# A nanobody against an ASCH domain

The surface we are covering belongs to an ASCH domain-containing protein from the Terrabacteria group. It takes in a short strand, the loop that follows it, and nearby helices bearing aromatic residues and glutamates. Our binder is a nanobody, which reaches this surface with its CDR3 and CDR1 loops and part of its framework.

Here is the target: MGEIENYWYEYAKSNNLDLSTPPSWMFGDGSKSLGNKLAKLVLSGKKTGTCAAKESYVVEKEDIPKIGQHAIVLDGYGIPVAIIKYTKIEEIPMNQVKEEFAISEGEGDLTYEYWYNEHEKFFINEFSNYGLTYTPEIILICQNFEVVFPKIIK

And here is the starting nanobody: QVQLQESGGGLVQPGGSLTLSCAASGYTTRNYIMGWFRQAPGKENEGVAAIRMSDGSTTYADSVKGRFTISRDNAKDTVYLRMNSLKPEDTAIYYCASFRLRHDGGATRVYWGQGTQVTVSS

The two are predicted to dock like this:
Amino acid sequence: MGEIENYWYEYAKSNNLDLSTPPSWMFGDGSKSLGNKLAKLVLSGKKTGTCAAKESYVVEKEDIPKIGQHAIVLDGYGIPVAIIKYTKIEEIPMNQVKEEFAISEGEGDLTYEYWYNEHEKFFINEFSNYGLTYTPEIILICQNFEVVFPKIIK
Amino acid sequence: QVQLQESGGGLVQPGGSLTLSCAASGYTTRNYIMGWFRQAPGKENEGVAAIRMSDGSTTYADSVKGRFTISRDNAKDTVYLRMNSLKPEDTAIYYCASFRLRHDGGATRVYWGQGTQVTVSS
């Protein structure tokens, strides 16, 4: 925990930001392999998006991120490797998500078809666990972000 | 807000046993994973064991298989790490962590405990 706080402190001090540590996030399924892969995609600028069902924020009583907020990206070992800032937050029905957003998530073969099929399977299961019914009209919170630390090297 | 409270660390001799516990508050469903990471001085953070709270399925690092057991008590939103046959190499700060399952490219917020020291000393 001190490692994450120190990571933020260095950035926040240099940028005259609030020293309170923002949320830390891991991409993927909790495995080292996928977590490391997705963290590298974030650092390279190839992954600039993520989403979740709006209903999950309601059921789980979590705050939806806001534009301008920061988050700390952890790799598959739980080590802080980047700071991101949210640049776009949109509510979009599942069946209205556009291909460019789906590709921005950096998943699989980078096709809309893969994105849609994998997310549909996931949301059907998630909504069932909530005692709710999935439809293609469920609202997603589609989030875009940029890496603000370290600077991306081309 | 999810909060984690952990306990049970301490000093033991090689071959000894300890049990760590971690209680979660703030979750409204069982669709999350709880587990343990550890960090020894000068080493990288390492996942040790995890359990899915909805169905009890477990995973272990190879370094602890057969010696450590993770278990859950869903009535208390609590997990336990029973550590047997402890070795000096197990000396570390042990951190409880929890996170939801998300789709493959999804982000999950990681909640961390304060850490508890386990020292295995001859």

Every structure and outcome here is a computer prediction, with nothing measured at the bench. Numbering is sequential along each chain, without an antibody scheme. Edits are always to the binder, and each mutant is built on the running best and compared with it.

## CDR3 and neighbouring CDR1

We begin with Phe99 to Ser, removing a ring that rests on target Gly30. The edit is predicted to be neutral, so we keep the starting design. Serine finds no lasting partner, which suggests the ring contributes little here.

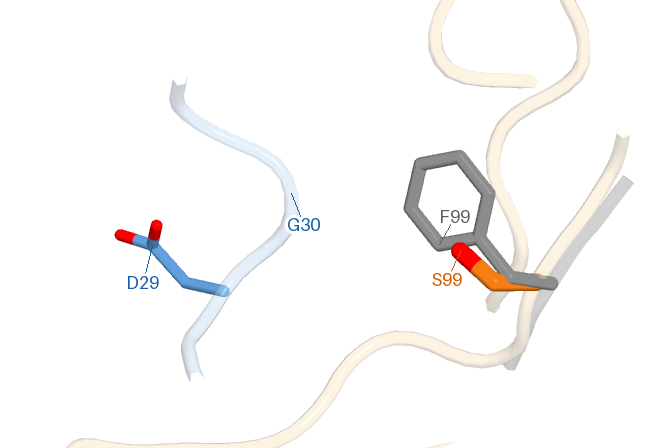
Phe99 to Ser beside target Asp29 and Gly30, with the old side chain gray, the new one orange and target residues blue. Only one of the repeated predictions is pictured each time, with dashes for its possible hydrogen bonds; the text goes by what most predictions agree on, which may be fewer bonds.

Next come Thr28 to Asn and Leu101 to Trp. The threonine hydrogen-bonds to target Glu60, while the leucine grazes target Asp29 and Phe122. This pair is predicted to be strongly deleterious. The binder can no longer be placed reliably; tryptophan may be too bulky, but either edit could be responsible.

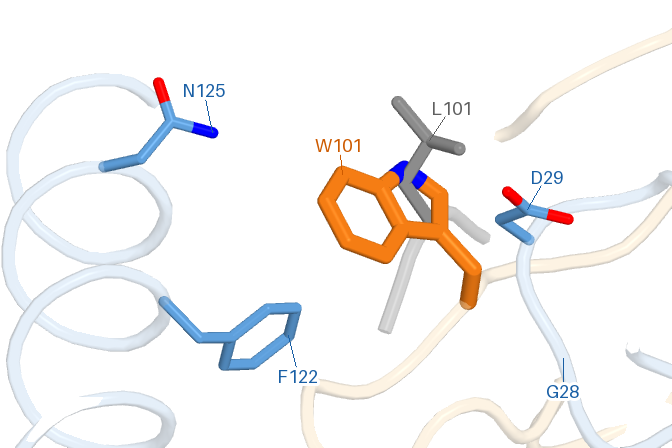
Leu101 to Trp, with target Gly28, Asp29, Phe122 and Asn125.

Now take Thr108 to Ser with Arg109 to Thr. Thr108 lies against target Met26 and pairs with its backbone, and Arg109 covers target Pro23 and Trp25. The mutant is predicted to be strongly beneficial and becomes the running best. Ser108 keeps the backbone bond, while Thr109 only brushes the strand. Perhaps smaller side chains let the backbones pair more comfortably. Binder Asp104 also loses a close approach to the like-charged target Glu118.

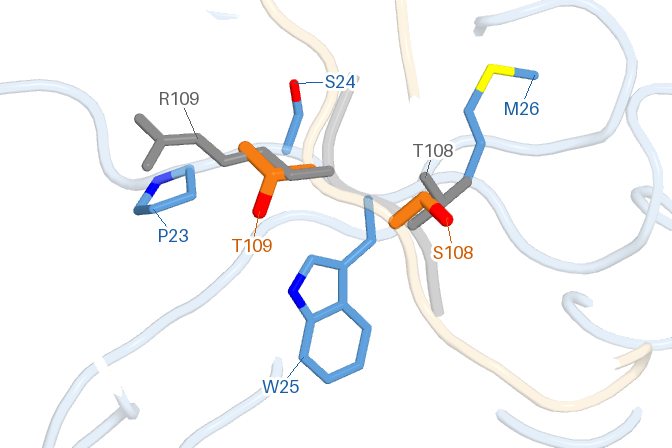
Thr108 to Ser and Arg109 to Thr along target Pro23 to Met26.

On that background we try Leu101 to Asn and Ala107 to Val. Leu101 touches target Asp29; Ala107 nestles against target Trp25 and Phe27, its backbone bonded to Thr50. The prediction is strongly deleterious, with no dependable binding arrangement. Valine may crowd the aromatic rings, although the asparagine could also matter.

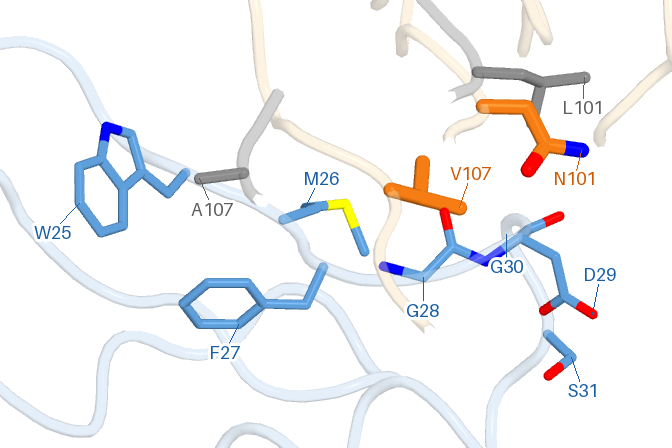
Ala107 to Val and Leu101 to Asn, laid onto the earlier design's pose beside target Trp25 to Ser31.

Phe99 to Ser returns, joined by Val110 to Asn. The ring now contacts target Met26 and Gly30, and the valine touches Met26 while pairing with the backbone of target Ser24. Together they are predicted to be deleterious. The binder shifts, Ser99 has no stable contact, and Asn110 hydrogen-bonds to the Ser24 backbone. Stripping the hydrophobic cover from Met26 is a plausible cost.

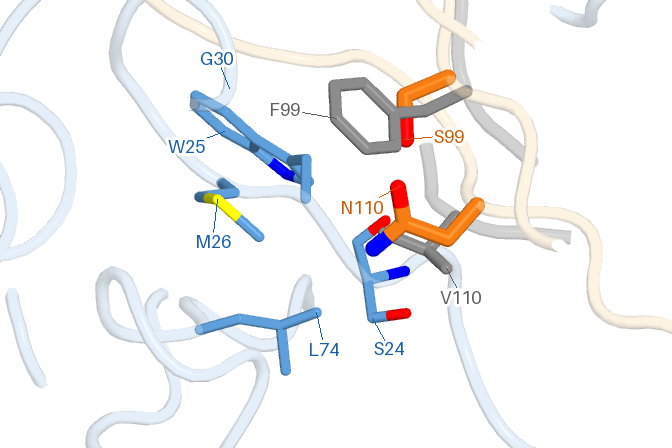
Val110 to Asn and Phe99 to Ser, with target Ser24, Met26, Gly30 and Leu74.

## Around the tip of CDR3

Consider His103 to Phe with Thr109 to Arg. The histidine sits among target Cys51, His119 and Phe122, hydrogen-bonding to Glu105 and His119, while Thr109 skims the target strand. This mutant is predicted to be deleterious. Phe103 meets target Glu118, His119 and Phe122 without hydrogen bonds, and Arg109 returns to Pro23 and Trp25. The lost bonds may matter, but so may the arginine.

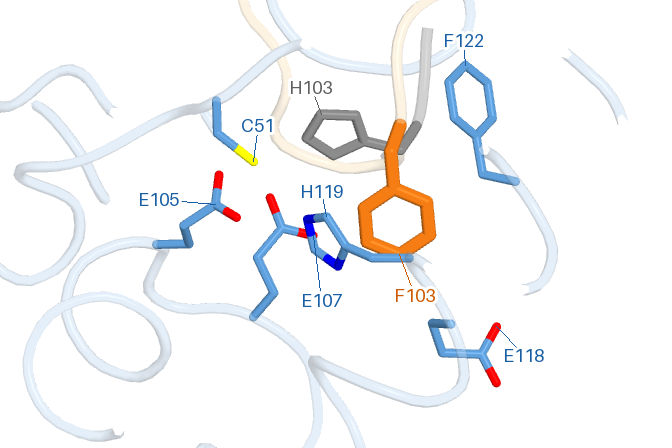
His103 to Phe among target Cys51, Glu105, Glu118, His119 and Phe122.

What about His103 to Leu, in that same pocket, with Ser108 to Thr, at the backbone bond to target Met26? The combination is predicted to be strongly deleterious. Thr108 keeps its bond, but Leu103 touches only target Glu118 and Phe122, and binder Asp104 loses target Gly28 and Leu34. The pocket seems to prefer a polar ring, though neither mutant isolates the histidine.

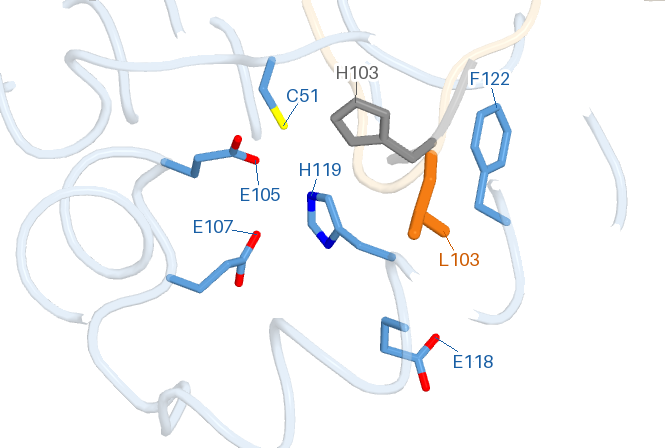
His103 to Leu among target Cys51, Glu105, Glu118, His119 and Phe122.

## CDR1 and the flanks of CDR3

We turn to Thr28 to Ala and Leu101 to Ile. Thr28 contacts target Val59 and Glu60, hydrogen-bonding to the latter, and Leu101 leans on target Asp29. These edits are predicted to be beneficial, and both carry forward. Ala28 bonds to Glu60 through its backbone, so the hydroxyl looks dispensable, while Ile101 lightly touches target Gly28 and Phe122. The contacts don't explain the gain.

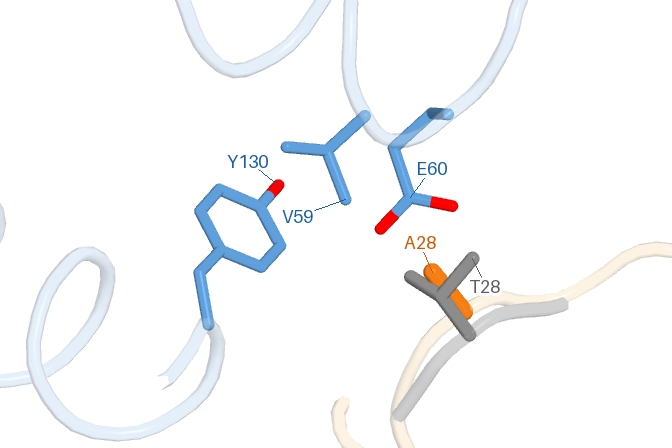
Thr28 to Ala, with target Val59, Glu60 and Tyr130.

Now Thr109 to Arg comes alone, replacing a residue that just reaches target Pro23 and Ser24. It is predicted to be deleterious. Arginine again lies across target Pro23 and Trp25, so more contact need not help. Confining a long, charged side chain may cost more than it returns.

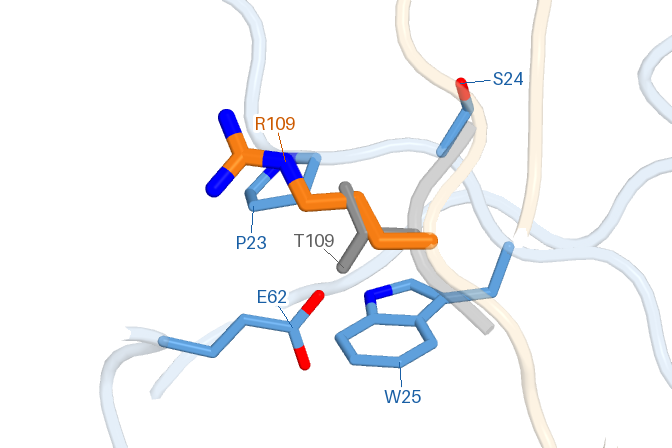
Thr109 to Arg near target Pro23, Ser24, Trp25 and Glu62.

Next door, Ser108 to Ile changes the residue paired with the backbone of target Met26. The predicted effect is strongly deleterious, and the binder's placement becomes uncertain. A bulky, branched side chain probably fits poorly where the chains run so close.

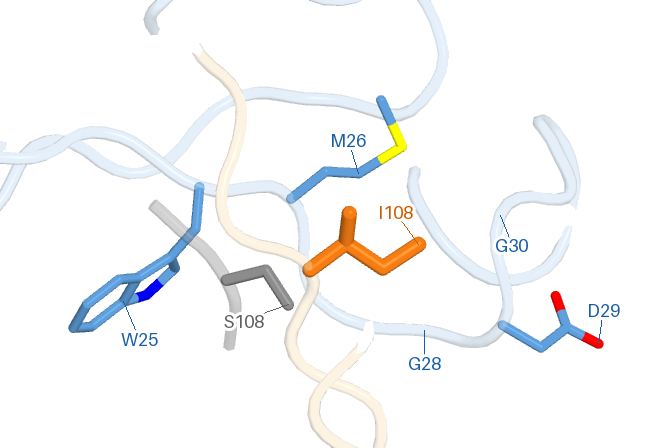
Ser108 to Ile beside target Trp25, Met26 and Gly28 to Gly30.

Here we pair Asn31 to Tyr with Arg102 to Ser. Asn31 hardly reaches target Phe122, whereas Arg102 hydrogen-bonds to target Ser56 and forms salt bridges with Glu62 and Glu126. The mutant is predicted to be deleterious. Tyr31 spreads over target Phe122, Glu126, Asn129 and Tyr130 and bonds to Asn125, but Ser102 merely grazes Phe122. The new packing apparently cannot repay the lost salt bridges.

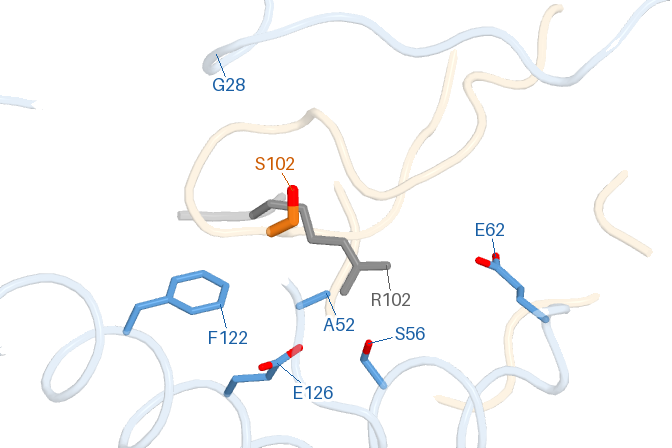
Arg102 to Ser, with target Ser56, Glu62, Phe122 and Glu126.

Another mutant combines Arg100 to Lys and Val110 to Tyr. The arginine forms salt bridges with target Glu60 and Glu62, and the valine lies along target Ser24 and Met26. This is predicted to be strongly deleterious, and no convincing complex emerges. Since lysine keeps the charge, tyrosine's bulk is a reasonable but unproven suspect.

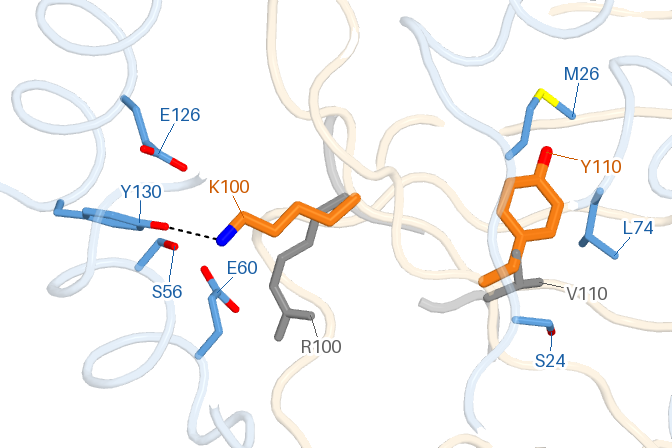
Val110 to Tyr and Arg100 to Lys, with target Ser24, Met26, Glu60 and Leu74.

Then we have Phe99 to Leu, at the contact with target Met26 and Gly30, and Ala107 to Val, against target Trp25 and Phe27. The pair is predicted to be strongly deleterious, leaving the binding geometry unresolved. Both mutants carrying Val107 behave this way, which hints at tight space without proving it.

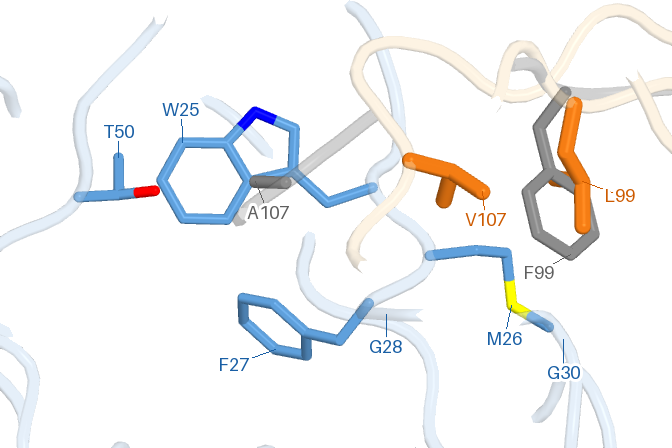
Ala107 to Val and Phe99 to Leu, laid onto the earlier design's pose near target Trp25, Met26, Phe27 and Gly30.

Within CDR1 we make Thr29 to Leu and Asn31 to Thr. Thr29 rests on target Asn129 and Tyr130, and Asn31 brushes target Phe122. The prediction is deleterious. Leu29 keeps the same partners, Thr31 grazes Asn129, and binder Arg100 loses its packing against target Glu62. These small changes offer no clear cause.

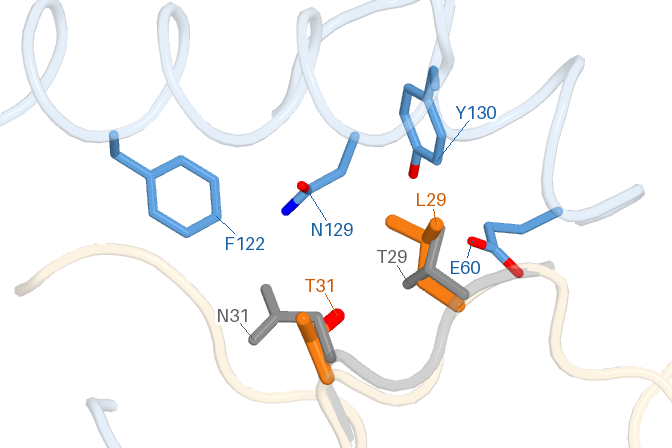
Thr29 to Leu and Asn31 to Thr near target Glu60, Phe122, Asn129 and Tyr130.

Ala28 to Thr and Ser108 to Asp alter residues whose backbones bond to target Glu60 and Met26, respectively. Together they are predicted to be strongly deleterious. Thr28 bonds to the backbone of target Val59, while Asp108 loses the strand pairing and sits near target Glu62. Charge repulsion and the missing bond probably contribute.

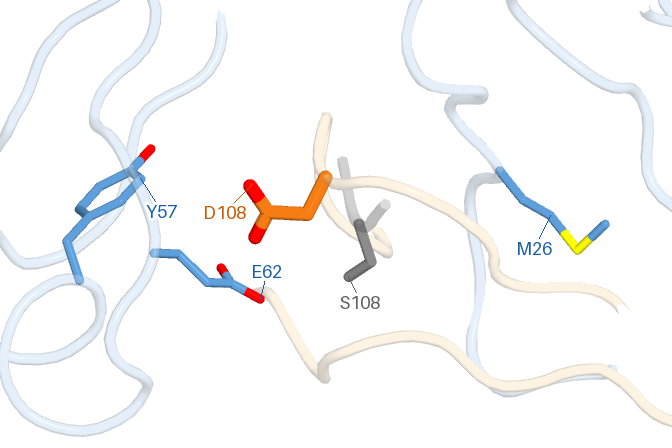
Ser108 to Asp, with target Met26, Tyr57 and Glu62.

## The CDR3 turn and the acidic patch

Take Gly105 to Met with Ala107 to Arg. The glycine's backbone bonds to target Lys47, Thr50 and Glu107, and the alanine tucks against target Trp25 and Phe27. This mutant is predicted to be strongly deleterious, with no trustworthy placement. There is probably too little room for two long side chains.

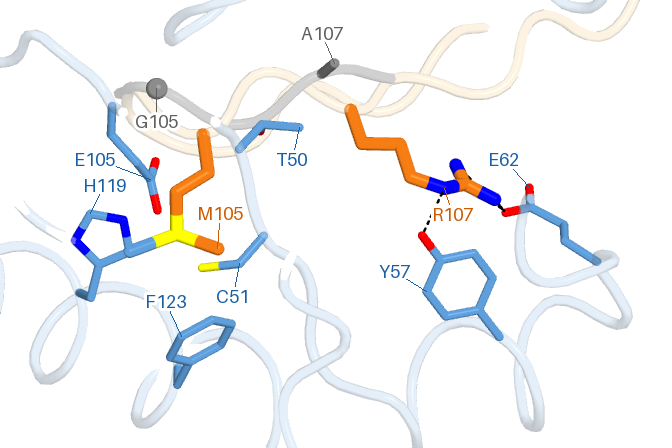
Gly105 to Met and Ala107 to Arg, with target Thr50, Cys51, Tyr57, Glu62 and His119.

Gly105 to Trp changes that same hydrogen-bonded glycine alone. The edit is predicted to be strongly deleterious. Tryptophan lies against target Lys37, Leu38, Leu41 and Glu107, but the backbone bonds disappear and CDR1 loses contacts too. Having no side chain likely lets glycine bring the turn close to the target.

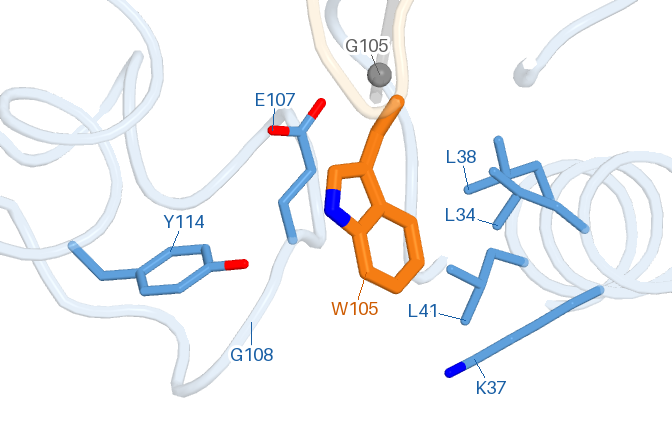
Gly105 to Trp among target Lys37, Leu38, Leu41 and Glu107.

Arg100 to Leu replaces a side chain that touches target Glu60 and Glu62 and forms salt bridges with both. It is predicted to be beneficial and is kept. Leucine still rests on Glu60, and binder Ala28 gains contact with target Val59. Salt bridges must repay the cost of shedding water, and these may not, though the contacts leave the reason uncertain.

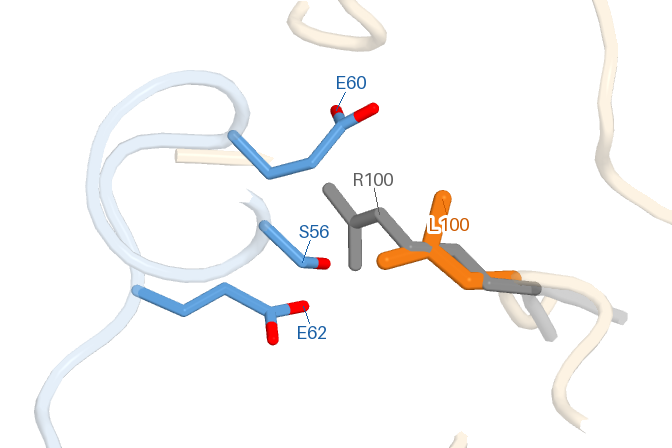
Arg100 to Leu beside target Ser56, Glu60 and Glu62.

## The whole interface

That mutant is the overall best, carrying Thr28 to Ala, Arg100 to Leu, Leu101 to Ile, Thr108 to Ser and Arg109 to Thr. Relative to the start, the set is predicted to be strongly beneficial, and the interface is modelled with confidence.

Here is its sequence: QVQLQESGGGLVQPGGSLTLSCAASGYATRNYIMGWFRQAPGKENEGVAAIRMSDGSTTYADSVKGRFTISRDNAKDTVYLRMNSLKPEDTAIYYCASFLIRHDGGASTVYWGQGTQVTVSS

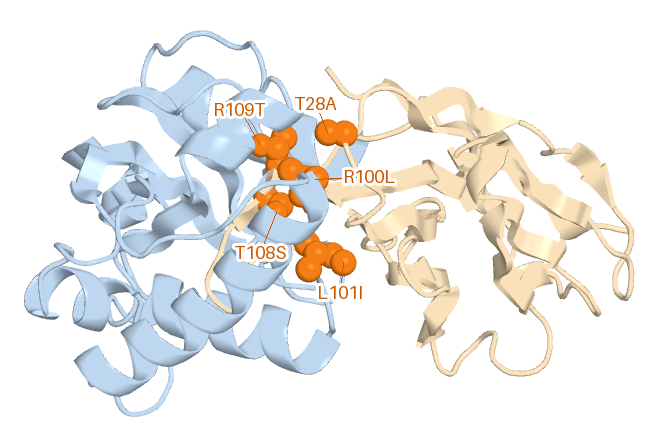
The final complex, with the target pale blue, the binder pale orange and side chains that differ from the start as orange spheres.

So what does this target want? The predictions favor a CDR3 whose backbone can hydrogen-bond to target Ser24, Met26, Gly28 and Thr50. On the binder, that points to small residues: Gly105, Ala107, Ser108 and Thr109, followed by a compact, hydrophobic Val110. Single edits support positions 105, 108 and 109, while the other two rest on paired edits.

Paired edits also suggest keeping the binder's polar His103 ring in its pocket, and Arg102 between target Glu62 and Glu126. Yet an acidic surface need not be met with positive charge everywhere, since leucine is favored over arginine at binder position 100. Ala28 and Ile101 are favored as a pair.

What the predictions disfavor is bulk in the CDR3 turn or along the paired strand, negative charge near target Glu62, and extra side-chain contact gained at the expense of backbone hydrogen bonds.